# A helical minibinder against the anti-sigma F factor antagonist

The target was the anti-sigma F factor antagonist from Clostridia. Its site was a largely hydrophobic surface formed by helices and adjoining loops, with charged side chains around it.

Target sequence: MKIQVEKLKDTLFLRLKGEFDMLTADEFRSAVDDHFDGKRVKNLILDISKVSFIDSSGLGAILARYKKIKQLNGNMVIVGAKPQVKRVLELSGVVKIIEVYDDEKSALMGLL

Starting binder, 92 residues: DEEETEEERRQRRLLYLIEAILAVIEFYIDLLEDDDEPGEDDPEDLDYVEELLEFVEELSEGLEDRREREEVERRLETLRERLREIRRRRRQ

This is the structural model for those sequences.
């Protein structure tokens, strides 16, 4: 799996491709920790539009980083969940915790 | 060339849903255990965690693999003990 990192102003974009598993969870944690400081970077957009599958390690990593970002008074949102991934996010209750948008443009508008 | 049967696919999806709910339960329990969290200990949050635990237990009954079912049950027992500790601390 690949992670594309982009910073634009106060927003960090992490764009994942492939399956989100234990290895990617570690890479995801590192990318957030290396780039998100709650000072210059205030928002994380996690784009999973090219993620076909998320296991429990991936979901746990997402939730753990969400907790850390909120403790830094930041924001984290999810973008582009495919239907089967979105269904799991809905049934598991993640959508009650983290805002989910259809695309990055909508997410940026929601963060304003 | 390996093709997953419909039942095997259903079992895999069921396990993935169970694991996703367990991750959400752990998230809430971690928040409730942190004494420094603002707005902590909302009675509705404790009730919601209980509902999620009950839901996982119900879903786990649908797992055909005994080892998977026993692992989920073990994790549920651990999470319930943590929740009981939270409830005990809250009474003080």

All structures and binding changes described here were computed, and none was measured. Each variant was made by mutating the best design so far and was judged against it.

## The first helix and its neighbors

The first variant, L31F, replaced a binder leucine that rested against the target's Lys67. With this mutation, predicted binding weakened, and no reliable binding mode emerged. A rigid ring may have fitted beside the lysine less well than leucine did.

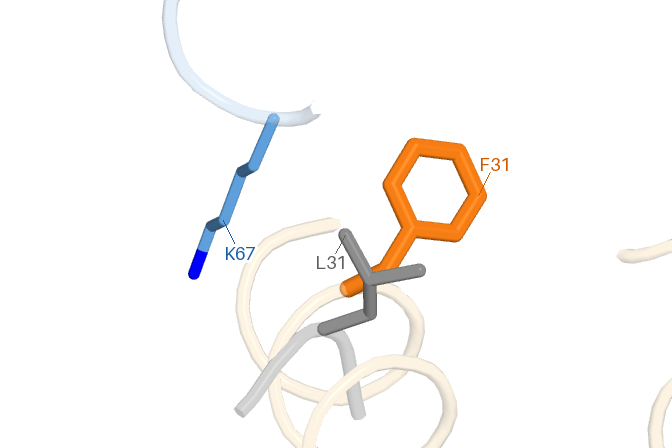
L31F beside the target's Lys67, with the old side chain in gray, the new one in orange and target residues in blue. Here and below, any dashes link polar atoms that lie close in one sampled model; the text follows the consensus of the predictions, so the two can differ.

Next came E19H, G39Q and E50Q. Of the original residues, only Glu19 reached the target, grazing its Ser56. Our model estimated that the trio diminished binding. The complex became uncertain, and such sparse original contacts offered no explanation.

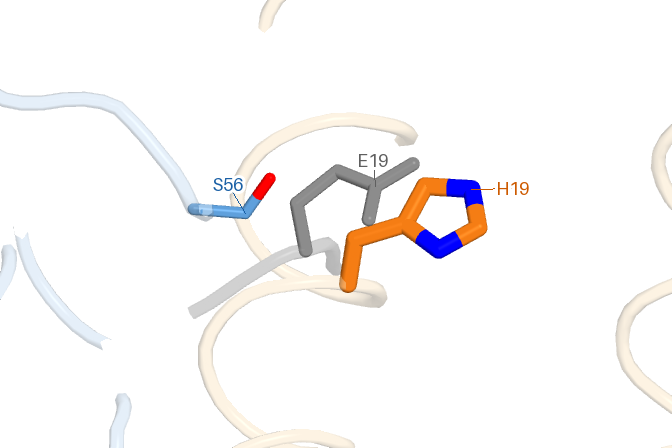
E19H near the target's Ser56.

Y28W enlarged a ring lying on the target's Ile97, while D34A and E37K changed residues without steady contacts. The computed call was much worse. The binder could not be placed confidently; tryptophan's bulk or the loss of two negative charges could have been responsible.

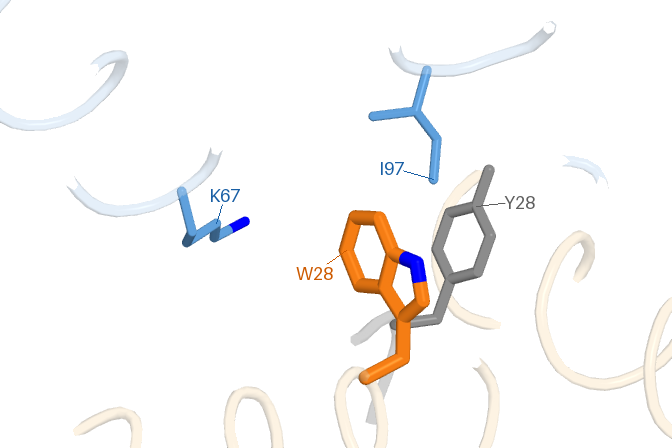
Y28W with the target's Lys67 and Ile97.

L17F, E19N, F27L and Y28I altered binder residues that met, respectively, the target's Leu91, its Ser56, its patch of Leu63, Tyr66 and Ile97, and Ile97 again. Their modelled effect was a severe impairment, with no dependable structure. Removing two neighboring rings plausibly stripped away too much hydrophobic cover.

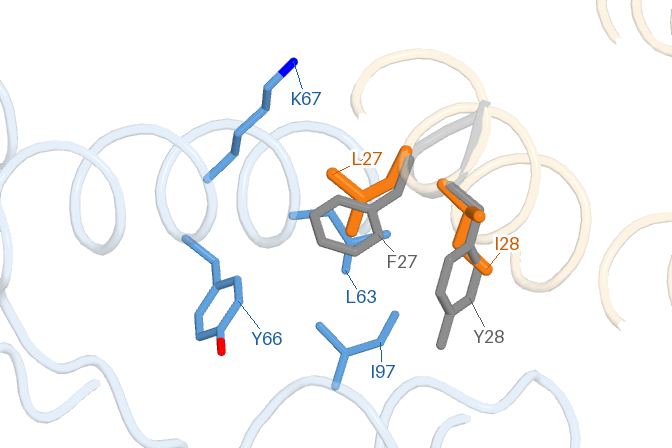
F27L and Y28I laid onto the earlier design's pose, with the target's Leu63, Tyr66, Lys67 and Ile97.

L17Y, E19D and F27M revisited the contacts with the target's Leu91, Ser56 and Leu63 patch. The predicted outcome was a large loss of binding, again without a trustworthy complex. Both this variant and the previous one put a ring at binder position 17 and removed one at 27, so either change was suspect.

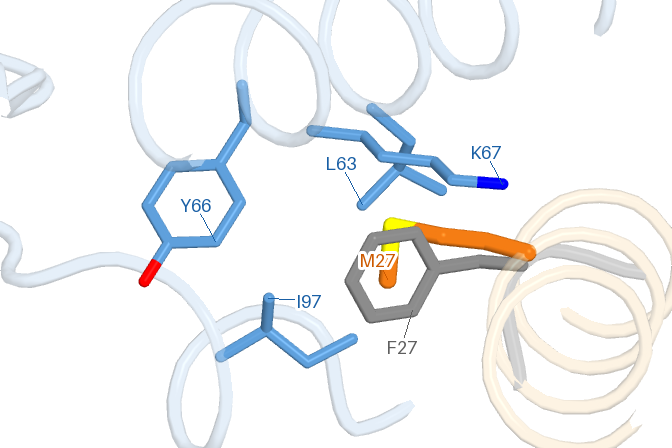
F27M laid onto the earlier design's pose, with the target's Leu63, Tyr66, Lys67 and Ile97.

E19R, A23I, Y28P and F55L changed residues that grazed the target's Ser56, packed against Leu59, lay on Ile97 and brushed Leu91, respectively. The computed verdict was strongly unfavorable, and the binder's placement was unresolved. Proline, which cannot donate a backbone hydrogen bond, may have disrupted the first helix.

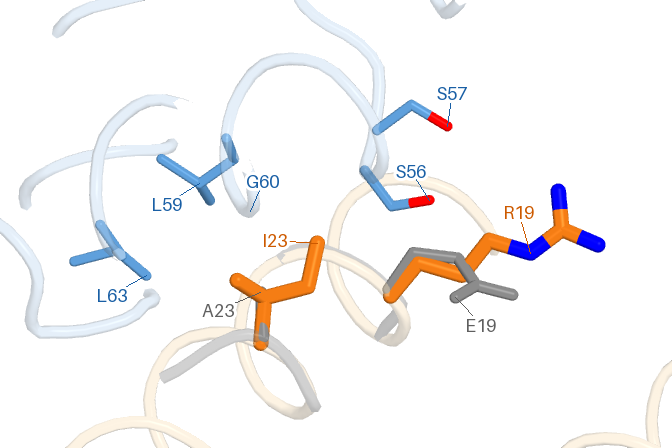
A23I and E19R laid onto the earlier design's pose, near the target's Ser56, Leu59 and Leu63.

A23V alone enlarged the alanine facing the target's Leu59. With this mutation, predicted binding improved greatly, and the variant became the best design so far. Valine reached the target's Ser56 as well as Leu59, and the binder's Tyr16 gained contact with the target's Asp55. The two added methyl groups probably filled space that alanine had left empty.

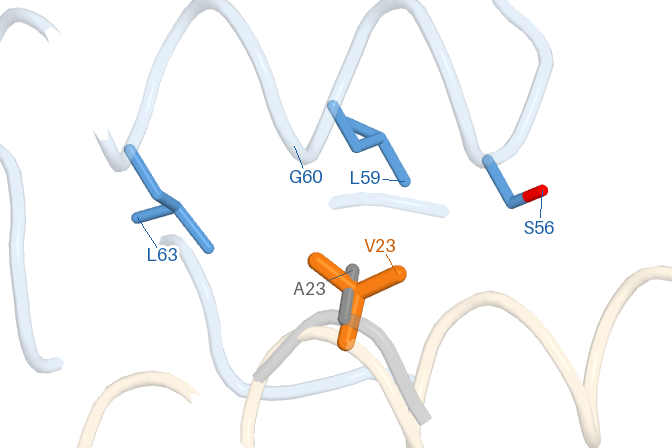
A23V among the target's Ser56, Leu59, Gly60 and Leu63.

## Contacts across two binder helices

Y28V and Y48F replaced tyrosines lying on the target's Ile97 and Lys96, alongside E50Q and R84A away from the interface. Our model estimated that the set boosted binding, and all four were carried forward. The binder's Val28 only skimmed Ile97, but its Phe48 covered the target's Gly93 as well as Lys96, and its Phe27 shifted from the target's Tyr66 to Lys67. Losing the hydroxyl may have let ring 48 settle against glycine, though no mutation was isolated.

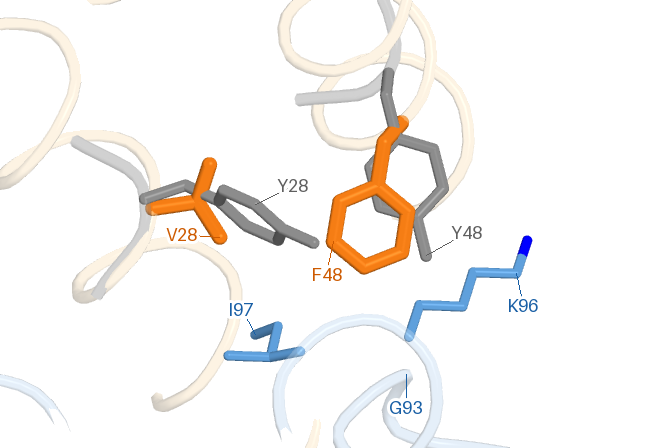
Y48F and Y28V with the target's Gly93, Lys96 and Ile97.

I21M and V24Q changed two residues packed against the target's Ser92, and F27V shrank the ring spanning its Leu63, Lys67 and Ile97. The predicted call was much worse, with no credible arrangement of the pair. Burying a polar glutamine and removing a broad ring could each have been costly.

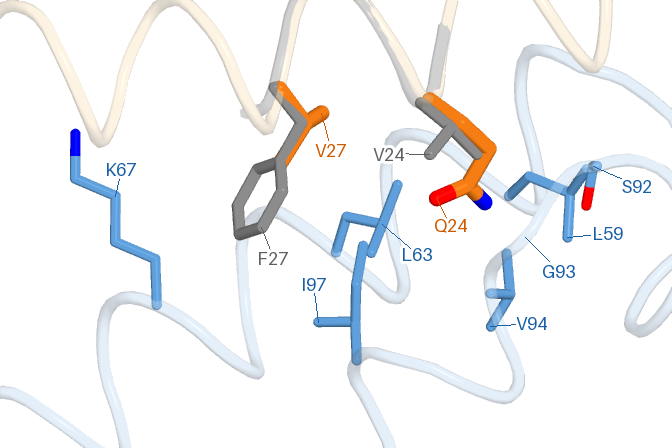
V24Q and F27V laid onto the earlier design's pose, near the target's Leu63, Ser92 and Ile97.

The next variant combined E19D, A20S, V23L and F48M. The binder's Glu19 and Val23 had met the target's Ser56, Ala20 had lightly touched Ser56, Leu59, Val88 and Ser92, and Phe48 had covered Gly93 and Lys96. The modelled result was a marked impairment. Leucine still reached Ser56, but aspartate lost it, serine lost Val88 and methionine lost Gly93. The binder's Tyr16 also stopped packing on the target's Ile54, suggesting that larger side chains at 20 and 23 had disturbed a close fit.

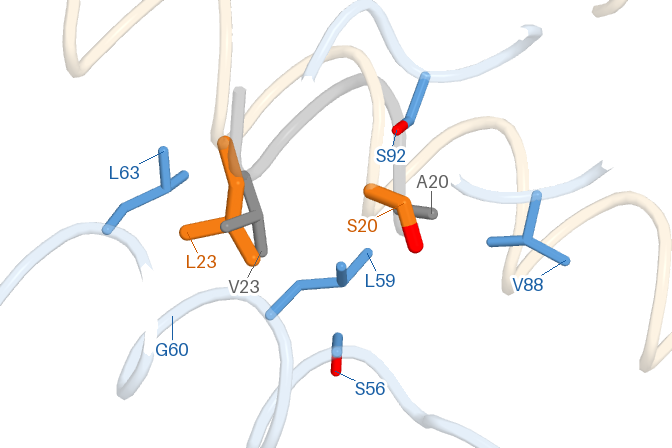
V23L and A20S near the target's Ser56, Leu59, Val88 and Ser92.

## The target's loops and the Lys67 edge

Y16A removed a ring that packed against the target's Phe53, Ile54, Asp55 and Val88 and hydrogen-bonded to the Ile54 backbone. V28A and F48H accompanied it, at residues facing the target's Ile97 and its Gly93 and Lys96. The computed outcome was a steep loss of binding. Neither alanine made steady contact, while histidine touched and hydrogen-bonded to Lys96 but left Gly93. One new bond apparently could not repay so much lost packing.

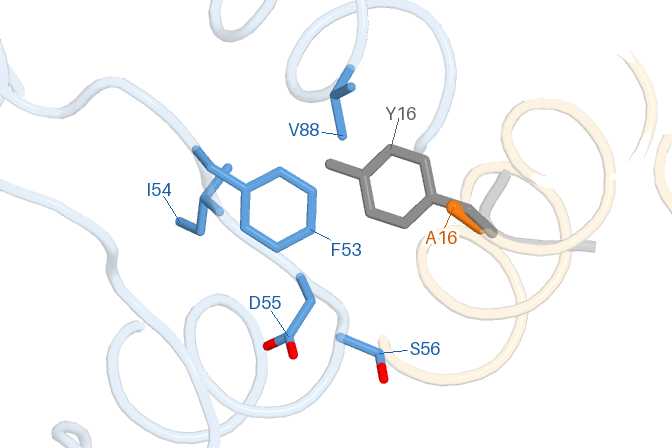
Y16A with the target's Phe53, Ile54, Asp55, Ser56 and Val88.

Y16H and F48N replaced the same two rings, at the target's Phe53 loop and Gly93, together with E6P and D41N at noncontacting positions. The predicted verdict was heavily unfavorable. Histidine retained only the target's Phe53, and asparagine scarcely reached Lys96. Smaller polar side chains seemed poor substitutes, although proline might also have unsettled the helix.

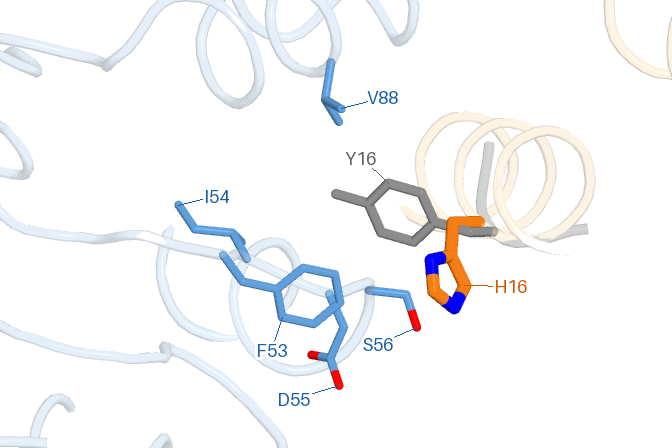
Y16H beside the target's loop from Phe53 to Asp55, with Ser56 and Val88.

L31H changed the leucine on the target's Lys67, while D41G and T78E lay outside the interface. With these mutations, predicted binding weakened. None of the new residues held a target contact. As with phenylalanine, a ring at binder position 31 appeared to suit the lysine poorly.

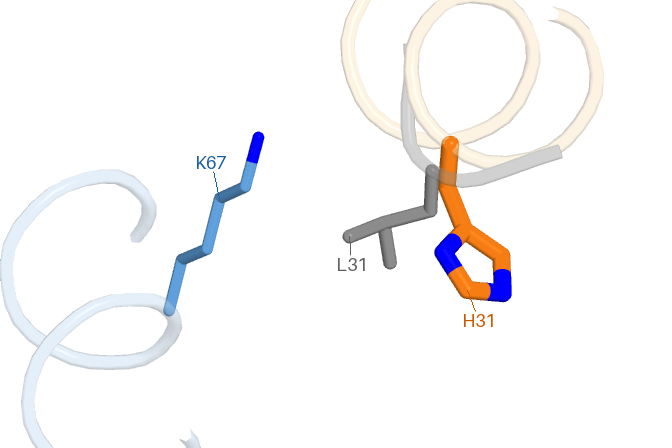
L31H near the target's Lys67.

I21T, D34E and L52K followed. The binder's Ile21 had packed against the target's Ser92, Asp34 by now formed a salt bridge with Lys67, and Leu52 just brushed Leu91 and Ser92. Our model estimated that they strengthened binding, and all three entered the best design so far. Threonine and glutamate preserved the old contacts, while lysine packed against Ser92 and hydrogen-bonded to the Leu91 backbone. The binder's Phe55 also settled onto Leu91. Lysine's reach to a backbone carbonyl was a plausible source of the gain, but was not tested alone.

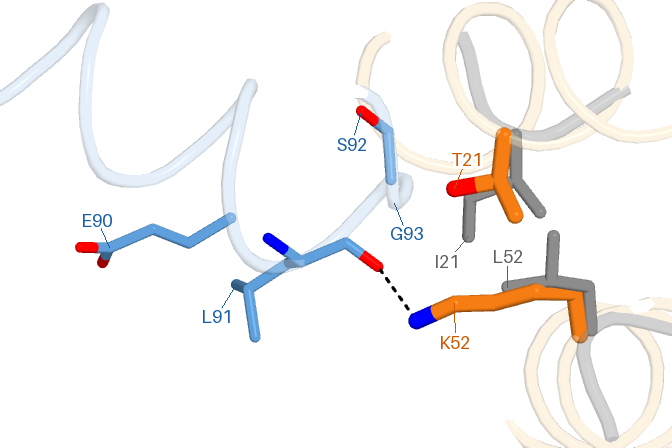
L52K and I21T beside the target's Glu90, Leu91, Ser92 and Gly93.

## Around Ser56 and the Leu91 turn

E19K, V24H, E34D and F55L altered the binder's contacts with the target's Ser56, Ser92, Lys67 and Leu91, respectively. The computed call was far worse, and no convincing complex formed. Histidine may have been too large and polar for valine's place, though the other changes clouded that reading.

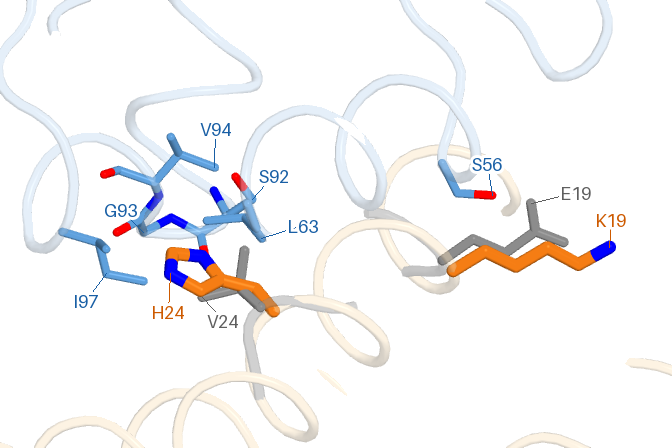
V24H and E19K laid onto the earlier design's pose, near the target's Ser56, Ser92 and Val94.

E19H returned at the residue grazing the target's Ser56, now with L22F and D41A at noncontacting positions. The modelled effect was a probable wash, and the mutations were not kept. Histidine still only grazed Ser56, although the binder's Val24 gained contact with the target's Val94. These peripheral positions seemed to tolerate change in this background.

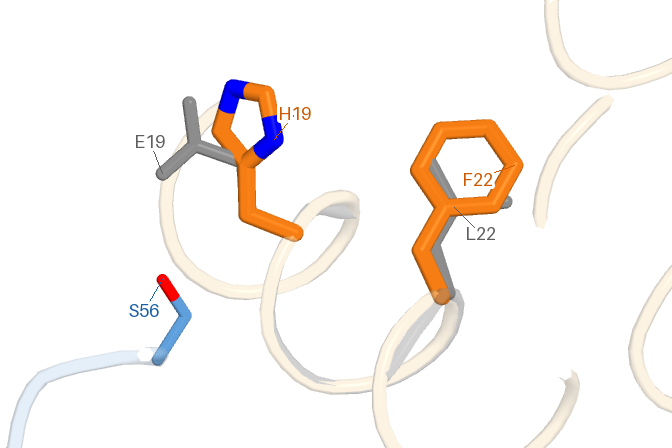
E19H and L22F with the target's Ser56.

E19Q, L31F, F48H and F55H replaced residues touching, respectively, the target's Ser56, Lys67, Gly93 with Lys96, and Leu91. The predicted outcome was a large loss of binding. The binder's Phe31 and His55 made no steady contact, and His48 kept only a hydrogen bond to Lys96. Its Thr21 lost Ser92 and its Lys52 lost the Leu91 bond. New packing elsewhere, on the target's Val94 and Tyr66, apparently failed to compensate.

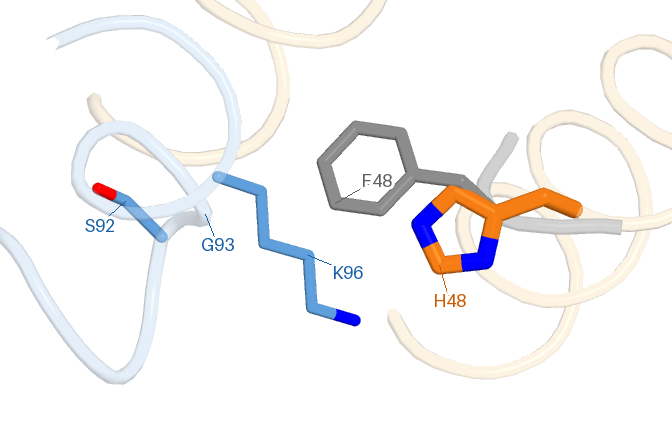
F48H with the target's Ser92, Gly93 and Lys96.

Y16W enlarged the ring at the target's Phe53 loop, while L31I and E34D changed the partners of its Lys67, and F48A removed the ring over its Gly93 and Lys96. The computed verdict was unfavorable. Tryptophan kept the Ile54 hydrogen bond and exchanged Asp55 for the target's Gln84 and Val85, and aspartate kept the salt bridge. However, the binder's Ile31, Ala48 and Phe55 all lost contact, and its Lys52 switched its bond to the target's Ser92 backbone. Those losses may have masked a workable tryptophan.

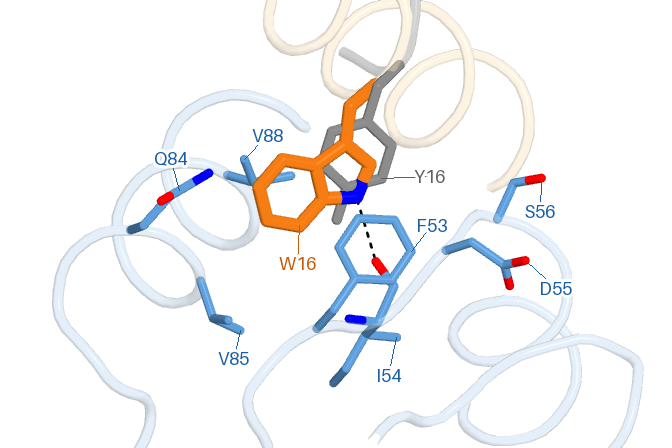
Y16W near the target's Phe53, Ile54, Asp55, Gln84, Val85 and Val88.

## What the site favored

The best design overall carried I21T, A23V, Y28V, D34E, Y48F, E50Q, L52K and R84A. Its interface was modelled with confidence, and its predicted binding was far better than the starting design's.

Final binder: DEEETEEERRQRRLLYLIEATLVVIEFVIDLLEEDDEPGEDDPEDLDFVQEKLEFVEELSEGLEDRREREEVERRLETLRERLAEIRRRRRQ

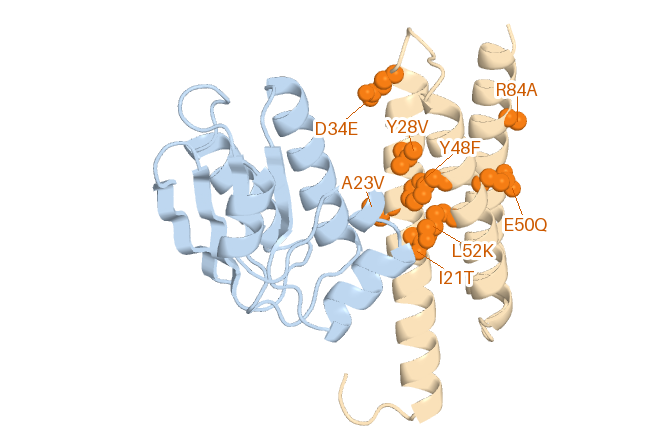
The final complex, with the target in pale blue, the binder in pale orange and side chains that differ from the start as orange spheres.

The predictions favored a closely fitted hydrophobic face on the binder. Valine at 23, against the target's Ser56, was the only gain traced to one mutation. The favored rings were Tyr16 at the target's Phe53 loop, Phe27 across Leu63, Lys67 and Ile97, Phe48 over Gly93 and Lys96, and Phe55 on Leu91. The binder's Leu17, Thr21 and Val24 completed the packing on the target's Leu91 and Ser92.

At the margins, the predictions favored leucine at 31 and an acidic residue at 34 for the target's Lys67, and lysine at 52 for its Leu91 backbone. They disfavored a ring at 31 and, on evidence from combined mutations, side chains larger than valine at 23, polar ones at 24, prolines in the first helix, and the exchange of interface rings for smaller or more polar groups.